Side-chain swaps in a minibinder for a Sulfolobaceae methyltransferase

A tryptophan, one residue from the end of the chain, is the most distinctive feature of this site on protein-L-isoaspartate(D-aspartate) O-methyltransferase from Sulfolobaceae. Facing it is a three-helix minibinder of 64 residues. All structures and binding effects here are computed rather than measured.

Target sequence: MSTSEKEAILKYLSTIVVNSDVLEAFMKLDRRKFLPAKYSDIAYSLKHIDQPIQITKNYNTTALGLGVKMVDLLELKKSDKVLEIGTGSGYYTALMAEIVGAENVYTIEFDEEAYNLAKNNLKEYHGIHLIFGDGSLGYISGSPYDKIIVWASSPTFPYALYQQMKEKGIMIVPISDNEKRQGLYRIYKGETGSPVITKVMDVYFTRLRGLCGFWY

Starting binder sequence: MSEDQRLRKKLKELVDKIFEKLSEAEEWRFLDRVNQRIVDLGEPDVESARRIVEEVFREILRER

Here is the predicted structure of the unmutated complex.
Amino acid sequence: MSTSEKEAILKYLSTIVVNSDVLEAFMKLDRRKFLPAKYSDIAYSLKHIDQPIQITKNYNTTALGLGVKMVDLLELKKSDKVLEIGTGSGYYTALMAEIVGAENVYTIEFDEEAYNLAKNNLKEYHGIHLIFGDGSLGYISGSPYDKIIVWASSPTFPYALYQQMKEKGIMIVPISDNEKRQGLYRIYKGETGSPVITKVMDVYFTRLRGLCGFWY
Amino acid sequence: MSEDQRLRKKLKELVDKIFEKLSEAEEWRFLDRVNQRIVDLGEPDVESARRIVEEVFREILRER
């Protein structure tokens, strides 16, 4: 049944992630609580592991396989302070909260419908800092952050987010390489403040809206 | 629609018109320069972003 399907997904995820805390957090959550009821049947379908799922009129939640991999790439540790750009349904917000503690998660959503959805879905997670605002600017009041994750493509190097990152921090962010291609990038902030940038894979996220995003 | 959202739409329309006049390489320099200056403001708003957009556009045209 759904437990059997979730175990099949866990087996698959264990082949692509290295941090066991991510797998443990995955098993604690019920993704169906973060999806529209009509998509409940595919929440743990291995066939749909790479399928984004619509959560609001304008936005999808990231496909489960890619999303869990992106969280794994952050190398999260307990008590890490995390900034998430694009709360969406709140599923990956909750996943990270299970690893770092809810009070250490800062998440920002620009779309009002998605913000209200996340607020409802996350009401059992006391301590999460859920912000309605322009995430392309980061969130100064909570800075600096140990880890930053972005669920929308930045038009350029994300200067505001990088500035708010601690030395030895990791950012996982889609960046547009050109009009038709995006790379998923791991940005490490070295001791000198110079970024070490590694392209992980090609991706296709919606554009990051905001003053330091695409919104034109 | 909020006042902020309305102002952001107007700024988008301005940037669209600017991009009609720039080459692909110039668009990249424009976005990079604008983004960096917005960060330098600390607490930017839409009107300060608009001024930066216009300033950077004029700079790029002068560099031709």

That tryptophan, W215, shares the target's terminal loop with L211, C212 and Y216. The binder's first helix lies against this loop and reaches target F110 and D134, while its second helix runs past target C212, T156, Y159 and A160. Each trial makes one swap in the running best, which at first is the starting binder.

1. The swap is V to A at position 39, in the binder's second helix, where valine rests against target Y159 and A160. In terms of predicted binding, it makes the binder far superior to the running best, and A39 is carried forward. Alanine keeps both neighbors, and binder D40 gains a hydrogen bond to target Q163. The likely reason is that branched valine crowds this spot, whereas a lone methyl group lets the helix settle. Alanine also suits a helix better.

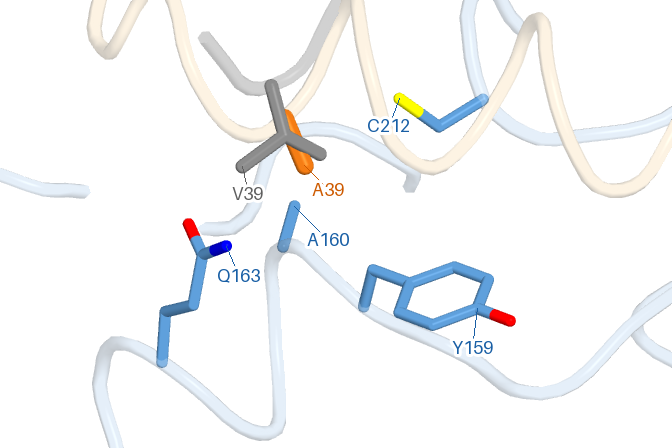
V to A at binder position 39, with the old side chain gray, the new one orange, and target Y159, A160, Q163 and C212 blue. In every panel, a dashed line is a polar contact in that particular model; the text counts only contacts that most of the models share.

2. This trial swaps A to L at position 39, replacing the methyl group beside target Y159 and A160. The prediction is that it leaves the binder holding the target much less tightly, so A39 stays. The variant cannot be placed on the target with confidence, leaving no contacts to interpret. Leucine is presumably too large for a space where alanine already outperforms valine.

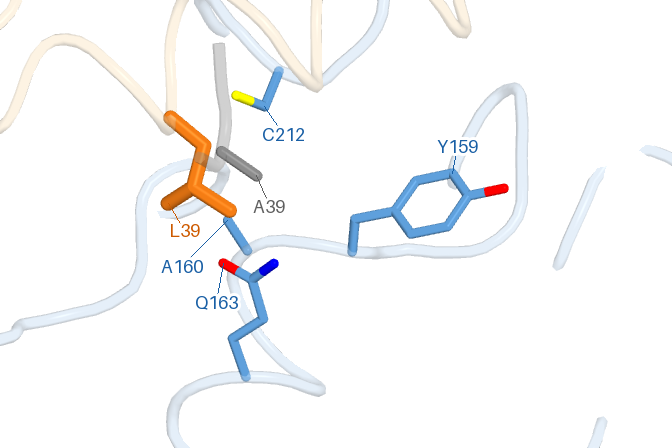
A to L at binder position 39, shown with target Y159, A160, Q163 and C212.

3. In the first helix, K to W at position 12 replaces a lysine that lies against target W215 and Y216. Introduced into the binder, it gives a computed affinity that is severely compromised, and K12 stays. Tryptophan touches the same residues, but binder A49 loses contact with target L211. The rigid ring may nudge the helices out of place where a flexible lysine fits easily.

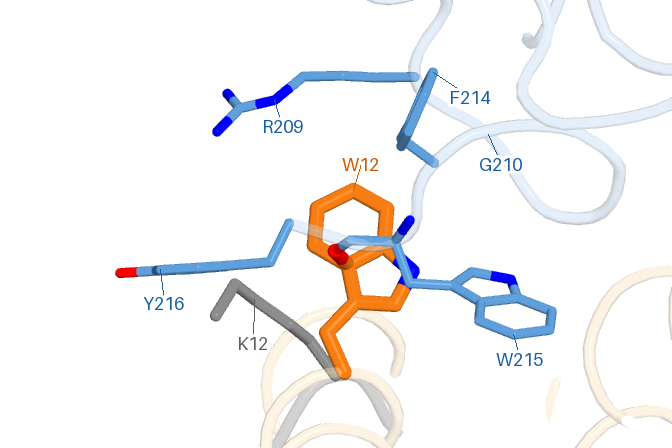
K to W at binder position 12, with target residues including F214, W215 and Y216.

4. One turn along, D to V at position 16 replaces an aspartate that only grazes target Y216. Versus the running best, the variant is predicted to bind about equally well, and it is not adopted. Valine brushes target W215, while binder K12 loses contact with target Y216. This position seems too peripheral for a hydrophobic side chain to bury much surface.

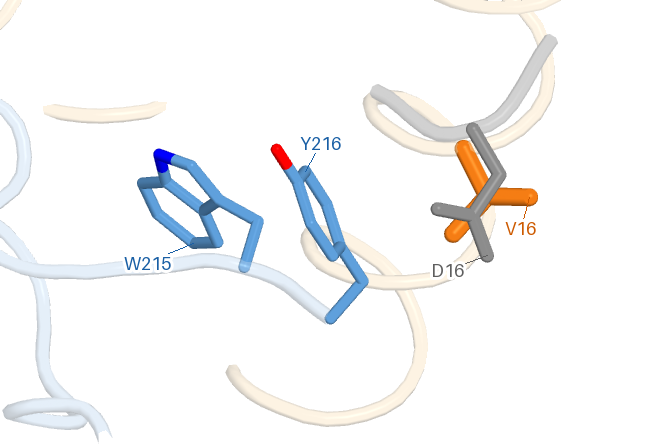
D to V at binder position 16, shown with target W215 and Y216.

5. In the loop after the binder's second helix, E to F at position 43 replaces a glutamate leaning on target I140. One would expect this variant to bind about as tightly as the running best, so E43 remains. Phenylalanine leans on the same isoleucine and finds no further partner. The carbon portion of glutamate may already supply what this contact can use.

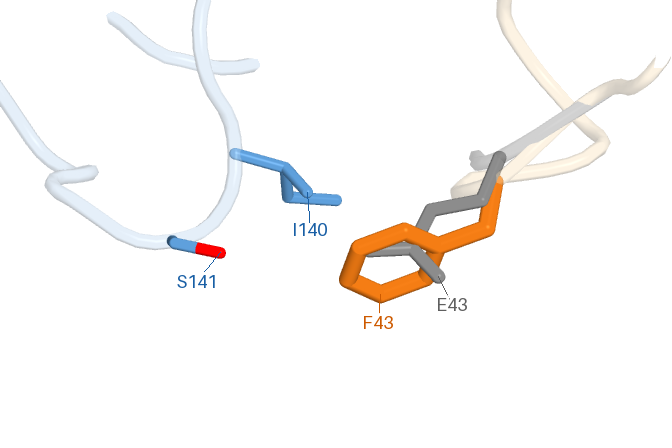
E to F at binder position 43, shown with target I140 and S141.

6. The swap is D to W at position 32, in the second helix, where aspartate touches target Y159 and hydrogen-bonds to it. Its predicted effect on binding is strongly unfavorable, and D32 stays. Tryptophan spreads over target T156, F157 and Y159, but the hydrogen bond is gone. An indole cannot accept a hydrogen bond as a carboxylate does, and broader contact apparently fails to compensate.

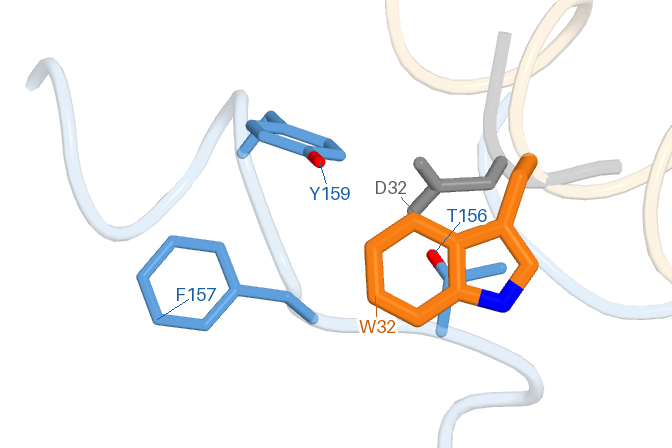
D to W at binder position 32, shown with target T156, F157 and Y159.

7. In the third helix, A to K at position 49 replaces an alanine that sits against target L211. In modelled binding, this makes the binder far inferior to the running best, so A49 is kept. Lysine touches target L211 and W215 and hydrogen-bonds to the L211 backbone. Binder R8, however, loses contact with target L211 and D134, including its salt bridge to the latter. The long, positive lysine may crowd or repel the arginine, costing more than it adds.

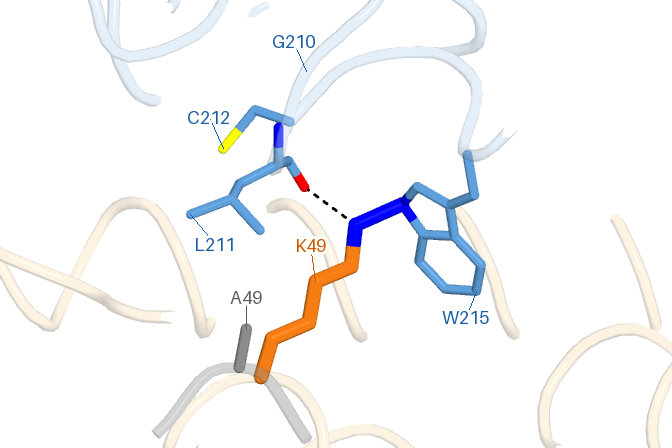
A to K at binder position 49, shown with target G210, L211, C212 and W215.

8. This trial swaps D to Q at position 32, putting a neutral amide in place of the carboxylate bonded to target Y159. It is predicted to leave the binder binding much less tightly, and D32 again stays. Glutamine touches target T156 instead of Y159. Binder W28 gains contact with target P155, while binder N35 loses its hydrogen bond to target T156. As with tryptophan, the missing bond to Y159 is a plausible cause, so polarity alone seems insufficient.

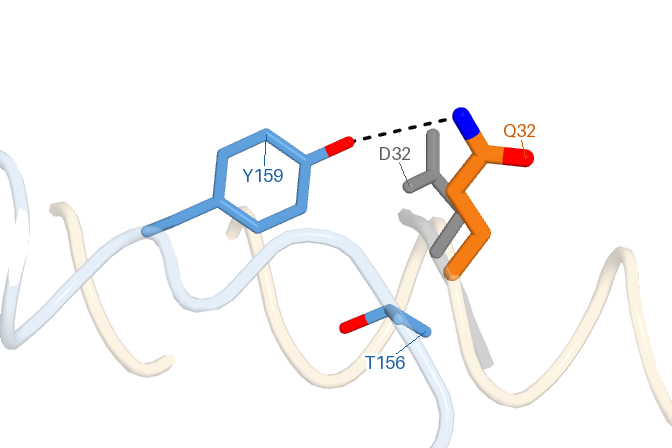
D to Q at binder position 32, shown with target T156 and Y159.

9. In the first helix, R to F at position 8 replaces an arginine that touches target L211 and forms a salt bridge with target D134. The swap gives an improved predicted affinity, and F8 is carried forward alongside A39. The ring nestles among target F110, G210, L211 and W215. Binder D4 now touches target D134 and L137 and hydrogen-bonds to the D134 backbone, although binder K12 and A49 lose their contacts with target Y216 and L211, respectively. Filling this largely nonpolar patch with a ring appears to be worth more than the salt bridge.

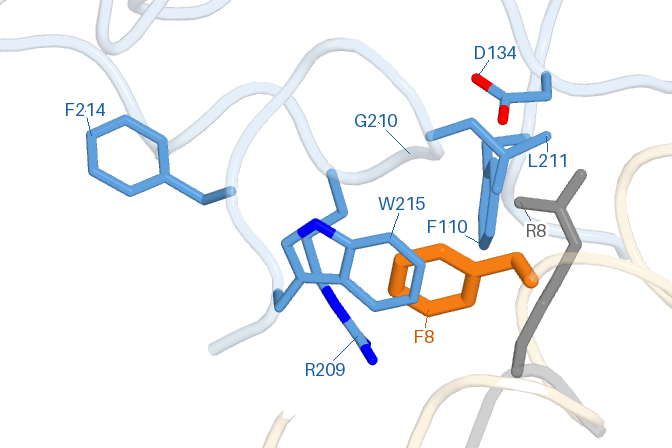
R to F at binder position 8, with target residues including F110, D134, G210, L211 and W215.

10. The swap A to F at position 39 puts an aromatic ring where alanine meets target Y159 and A160. Versus the running best, the variant is computed to bind far worse, so A39 stays. No reliable arrangement of the complex emerges. Taken with valine and leucine, this suggests that there is room for little more than a methyl group, even beside an aromatic partner.

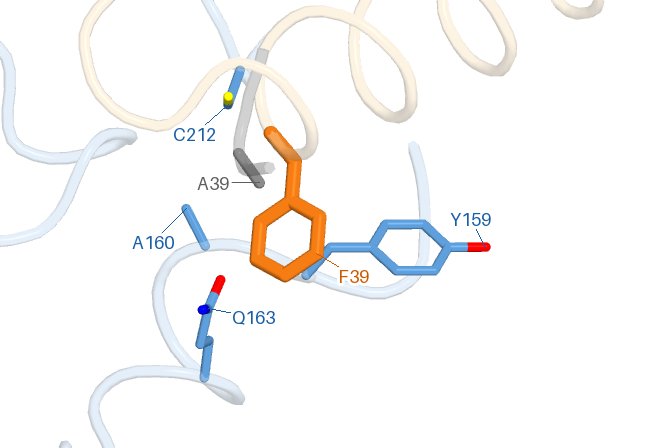
A to F at binder position 39, shown with target Y159, A160, Q163 and C212.

11. In the second helix, N to A at position 35 replaces an asparagine that touches target C212 and hydrogen-bonds to its backbone and to target T156. One would expect this variant to bind more tightly than the running best, and A35 joins F8 and A39. Alanine keeps the C212 contact without those bonds. Binder D32 gains contact with target T156, and binder F19 loses contact with target W215. Asparagine's bonds may not repay the cost of stripping water from its amide, while alanine is compact and favors the helix.

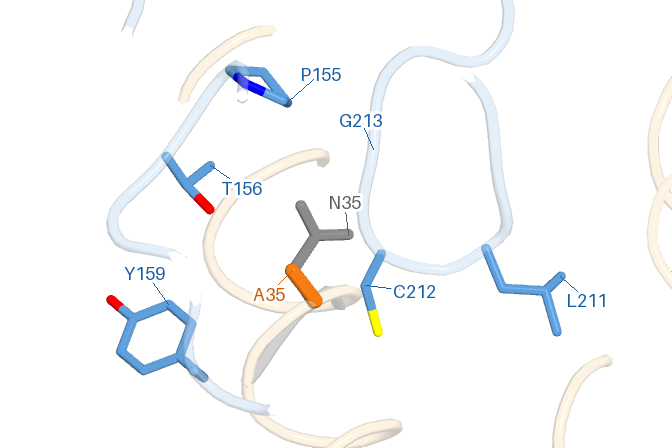
N to A at binder position 35, with target residues including T156, Y159 and C212.

12. The swap D to E at position 40 lengthens the second-helix acid that hydrogen-bonds to target Q163. Its computed effect on binding is essentially null, and D40 is retained. Glutamate only skims Q163, and binder D4 picks up a contact with target G133. The bond to Q163 probably contributes little, perhaps because water can satisfy both partners.

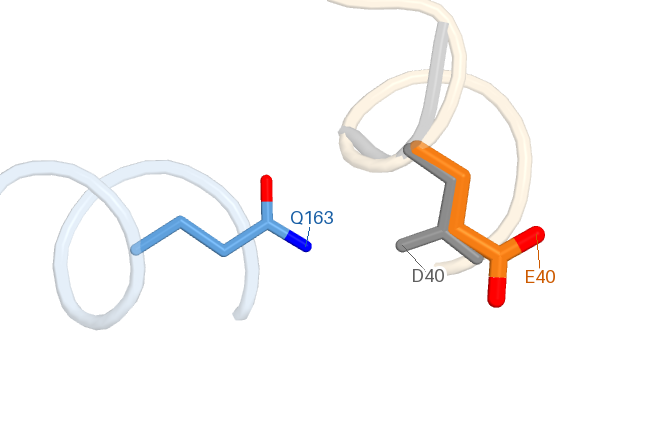
D to E at binder position 40, shown with target Q163.

13. On the same helix, Q to K at position 36 replaces a glutamine lying along target Y159. In terms of predicted binding, this leaves the binder on par with the running best, so Q36 remains. Lysine also lies along the tyrosine, and binder D4 gains contact with target G133. Both side chains offer a stretch of carbon atoms, which may matter more here than the group at the tip.

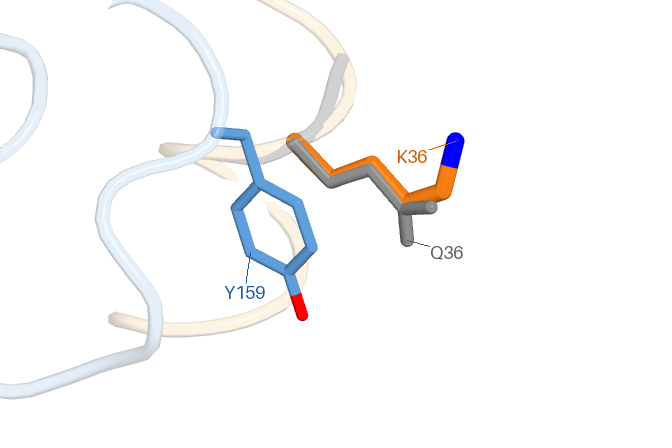
Q to K at binder position 36, shown with target Y159.

14. This trial swaps D to E at position 32, where aspartate now touches target T156 and Y159 and hydrogen-bonds to the latter. It is expected to leave the binder binding about as tightly, and D32 is kept. Glutamate preserves all these interactions. Binder D4 and P44 gain contacts with target G133 and L137, respectively, while binder F8 loses target L211. The contrast with similarly sized glutamine suggests that the carboxylate and its bond matter more than length.

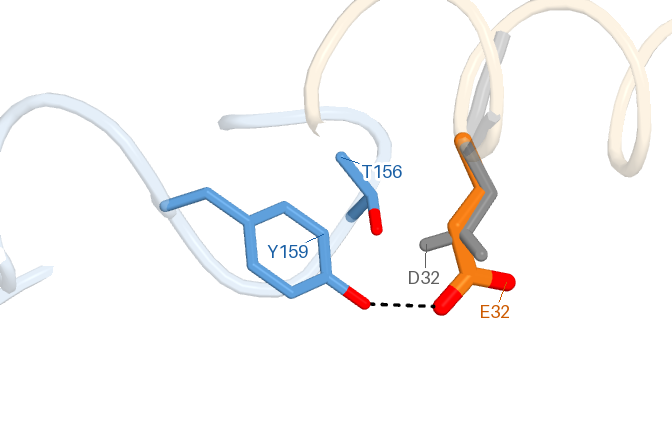
D to E at binder position 32, shown with target T156 and Y159.

15. The swap D to M at position 32 puts a flexible, nonpolar chain in place of the aspartate against target T156 and Y159. Introduced into the binder, it gives a sharply reduced predicted affinity, so D32 stays. Methionine finds no lasting contact, and the binder shifts on the target. Binder D4 loses its hold on target D134, binder Q5 trades a hydrogen bond to the target's F110 backbone for one to Y115, and binder F8 reaches target F132 and G133. These distant changes suggest that the acid helps position the whole binder.

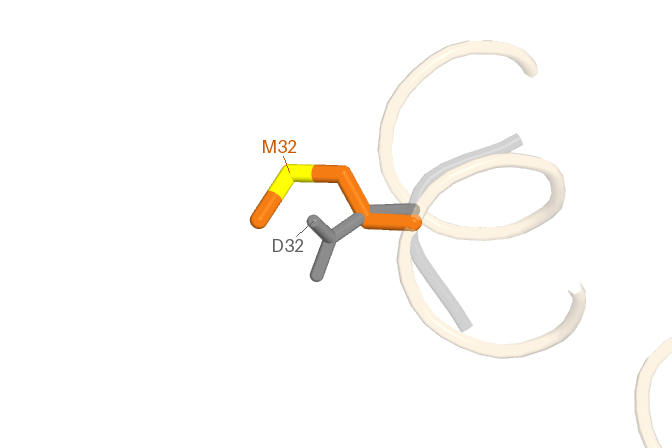
D to M at binder position 32, with the old binder laid onto the new pose and no target residue near enough to draw.

16. Early in the second helix, W to F at position 28 replaces a tryptophan spanning target P155, S176, N178, E179 and F214. Versus the running best, the variant is modelled to bind about equally well, and W28 remains. Phenylalanine keeps only the contact with P155. The contacts do not explain why giving up the others costs so little.

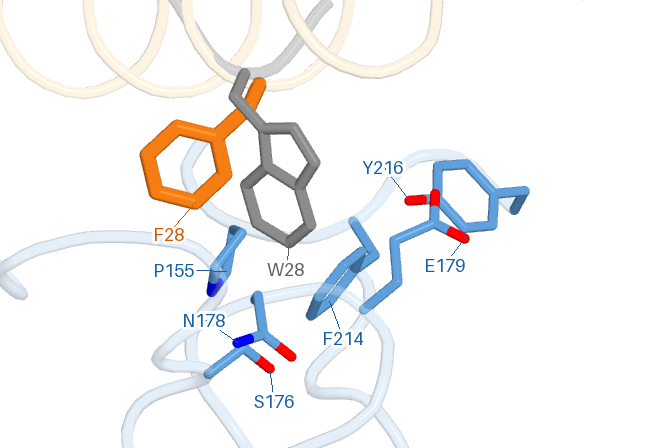
W to F at binder position 28, shown with target P155, S176, N178, E179, F214 and Y216.

17. In the loop between the second and third helices, P to I at position 44 replaces a proline in glancing contact with target L137 and L211. One would expect this variant to bind much more weakly than the running best, so P44 stays. Isoleucine touches the same residues just as lightly, while target W215 gains contact with binder V53 and loses binder K12. The local contacts offer no explanation, but proline may hold the loop in a shape that aligns the helices.

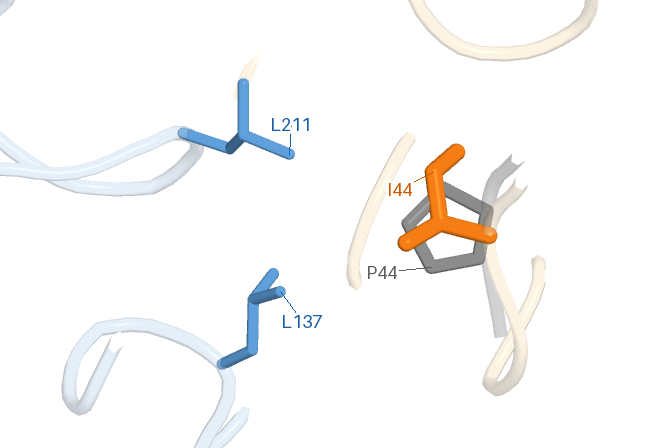
P to I at binder position 44, shown with target L137 and L211.

The best design overall is the one from trial 11, combining V to A at position 39, R to F at position 8 and N to A at position 35. It is predicted to bind far better than the starting binder, and its interface is modelled with confidence.

Final binder sequence: MSEDQRLFKKLKELVDKIFEKLSEAEEWRFLDRVAQRIADLGEPDVESARRIVEEVFREILRER

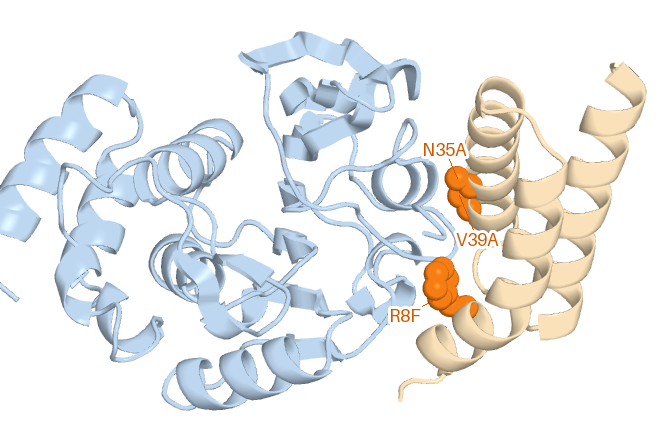
The whole final complex, with the target pale blue, the binder pale orange, and side chains that differ from the start as orange spheres.

For this target, the predictions favor a binder with an aromatic anchor on its first helix and a close-fitting second helix. Phenylalanine at position 8 suits the patch formed by target F110, G210, L211 and W215, with binder L11, K12 and V15 also covering W215. The second helix does best with alanine at position 35, against target C212, and especially at position 39, against target Y159 and A160. Position 32 calls for an acid, either aspartate or glutamate, that hydrogen-bonds to target Y159. Binder positions 16, 28, 36, 40 and 43 each tolerate the one alternative tried, without clear gain.

The predictions argue against larger side chains at position 39, uncharged ones at 32, tryptophan at 12, lysine at 49, and isoleucine in place of the loop proline at 44. A new contact or hydrogen bond is no guarantee of tighter predicted binding, so each side chain is best judged by how well it lets the rest of the binder sit on the target.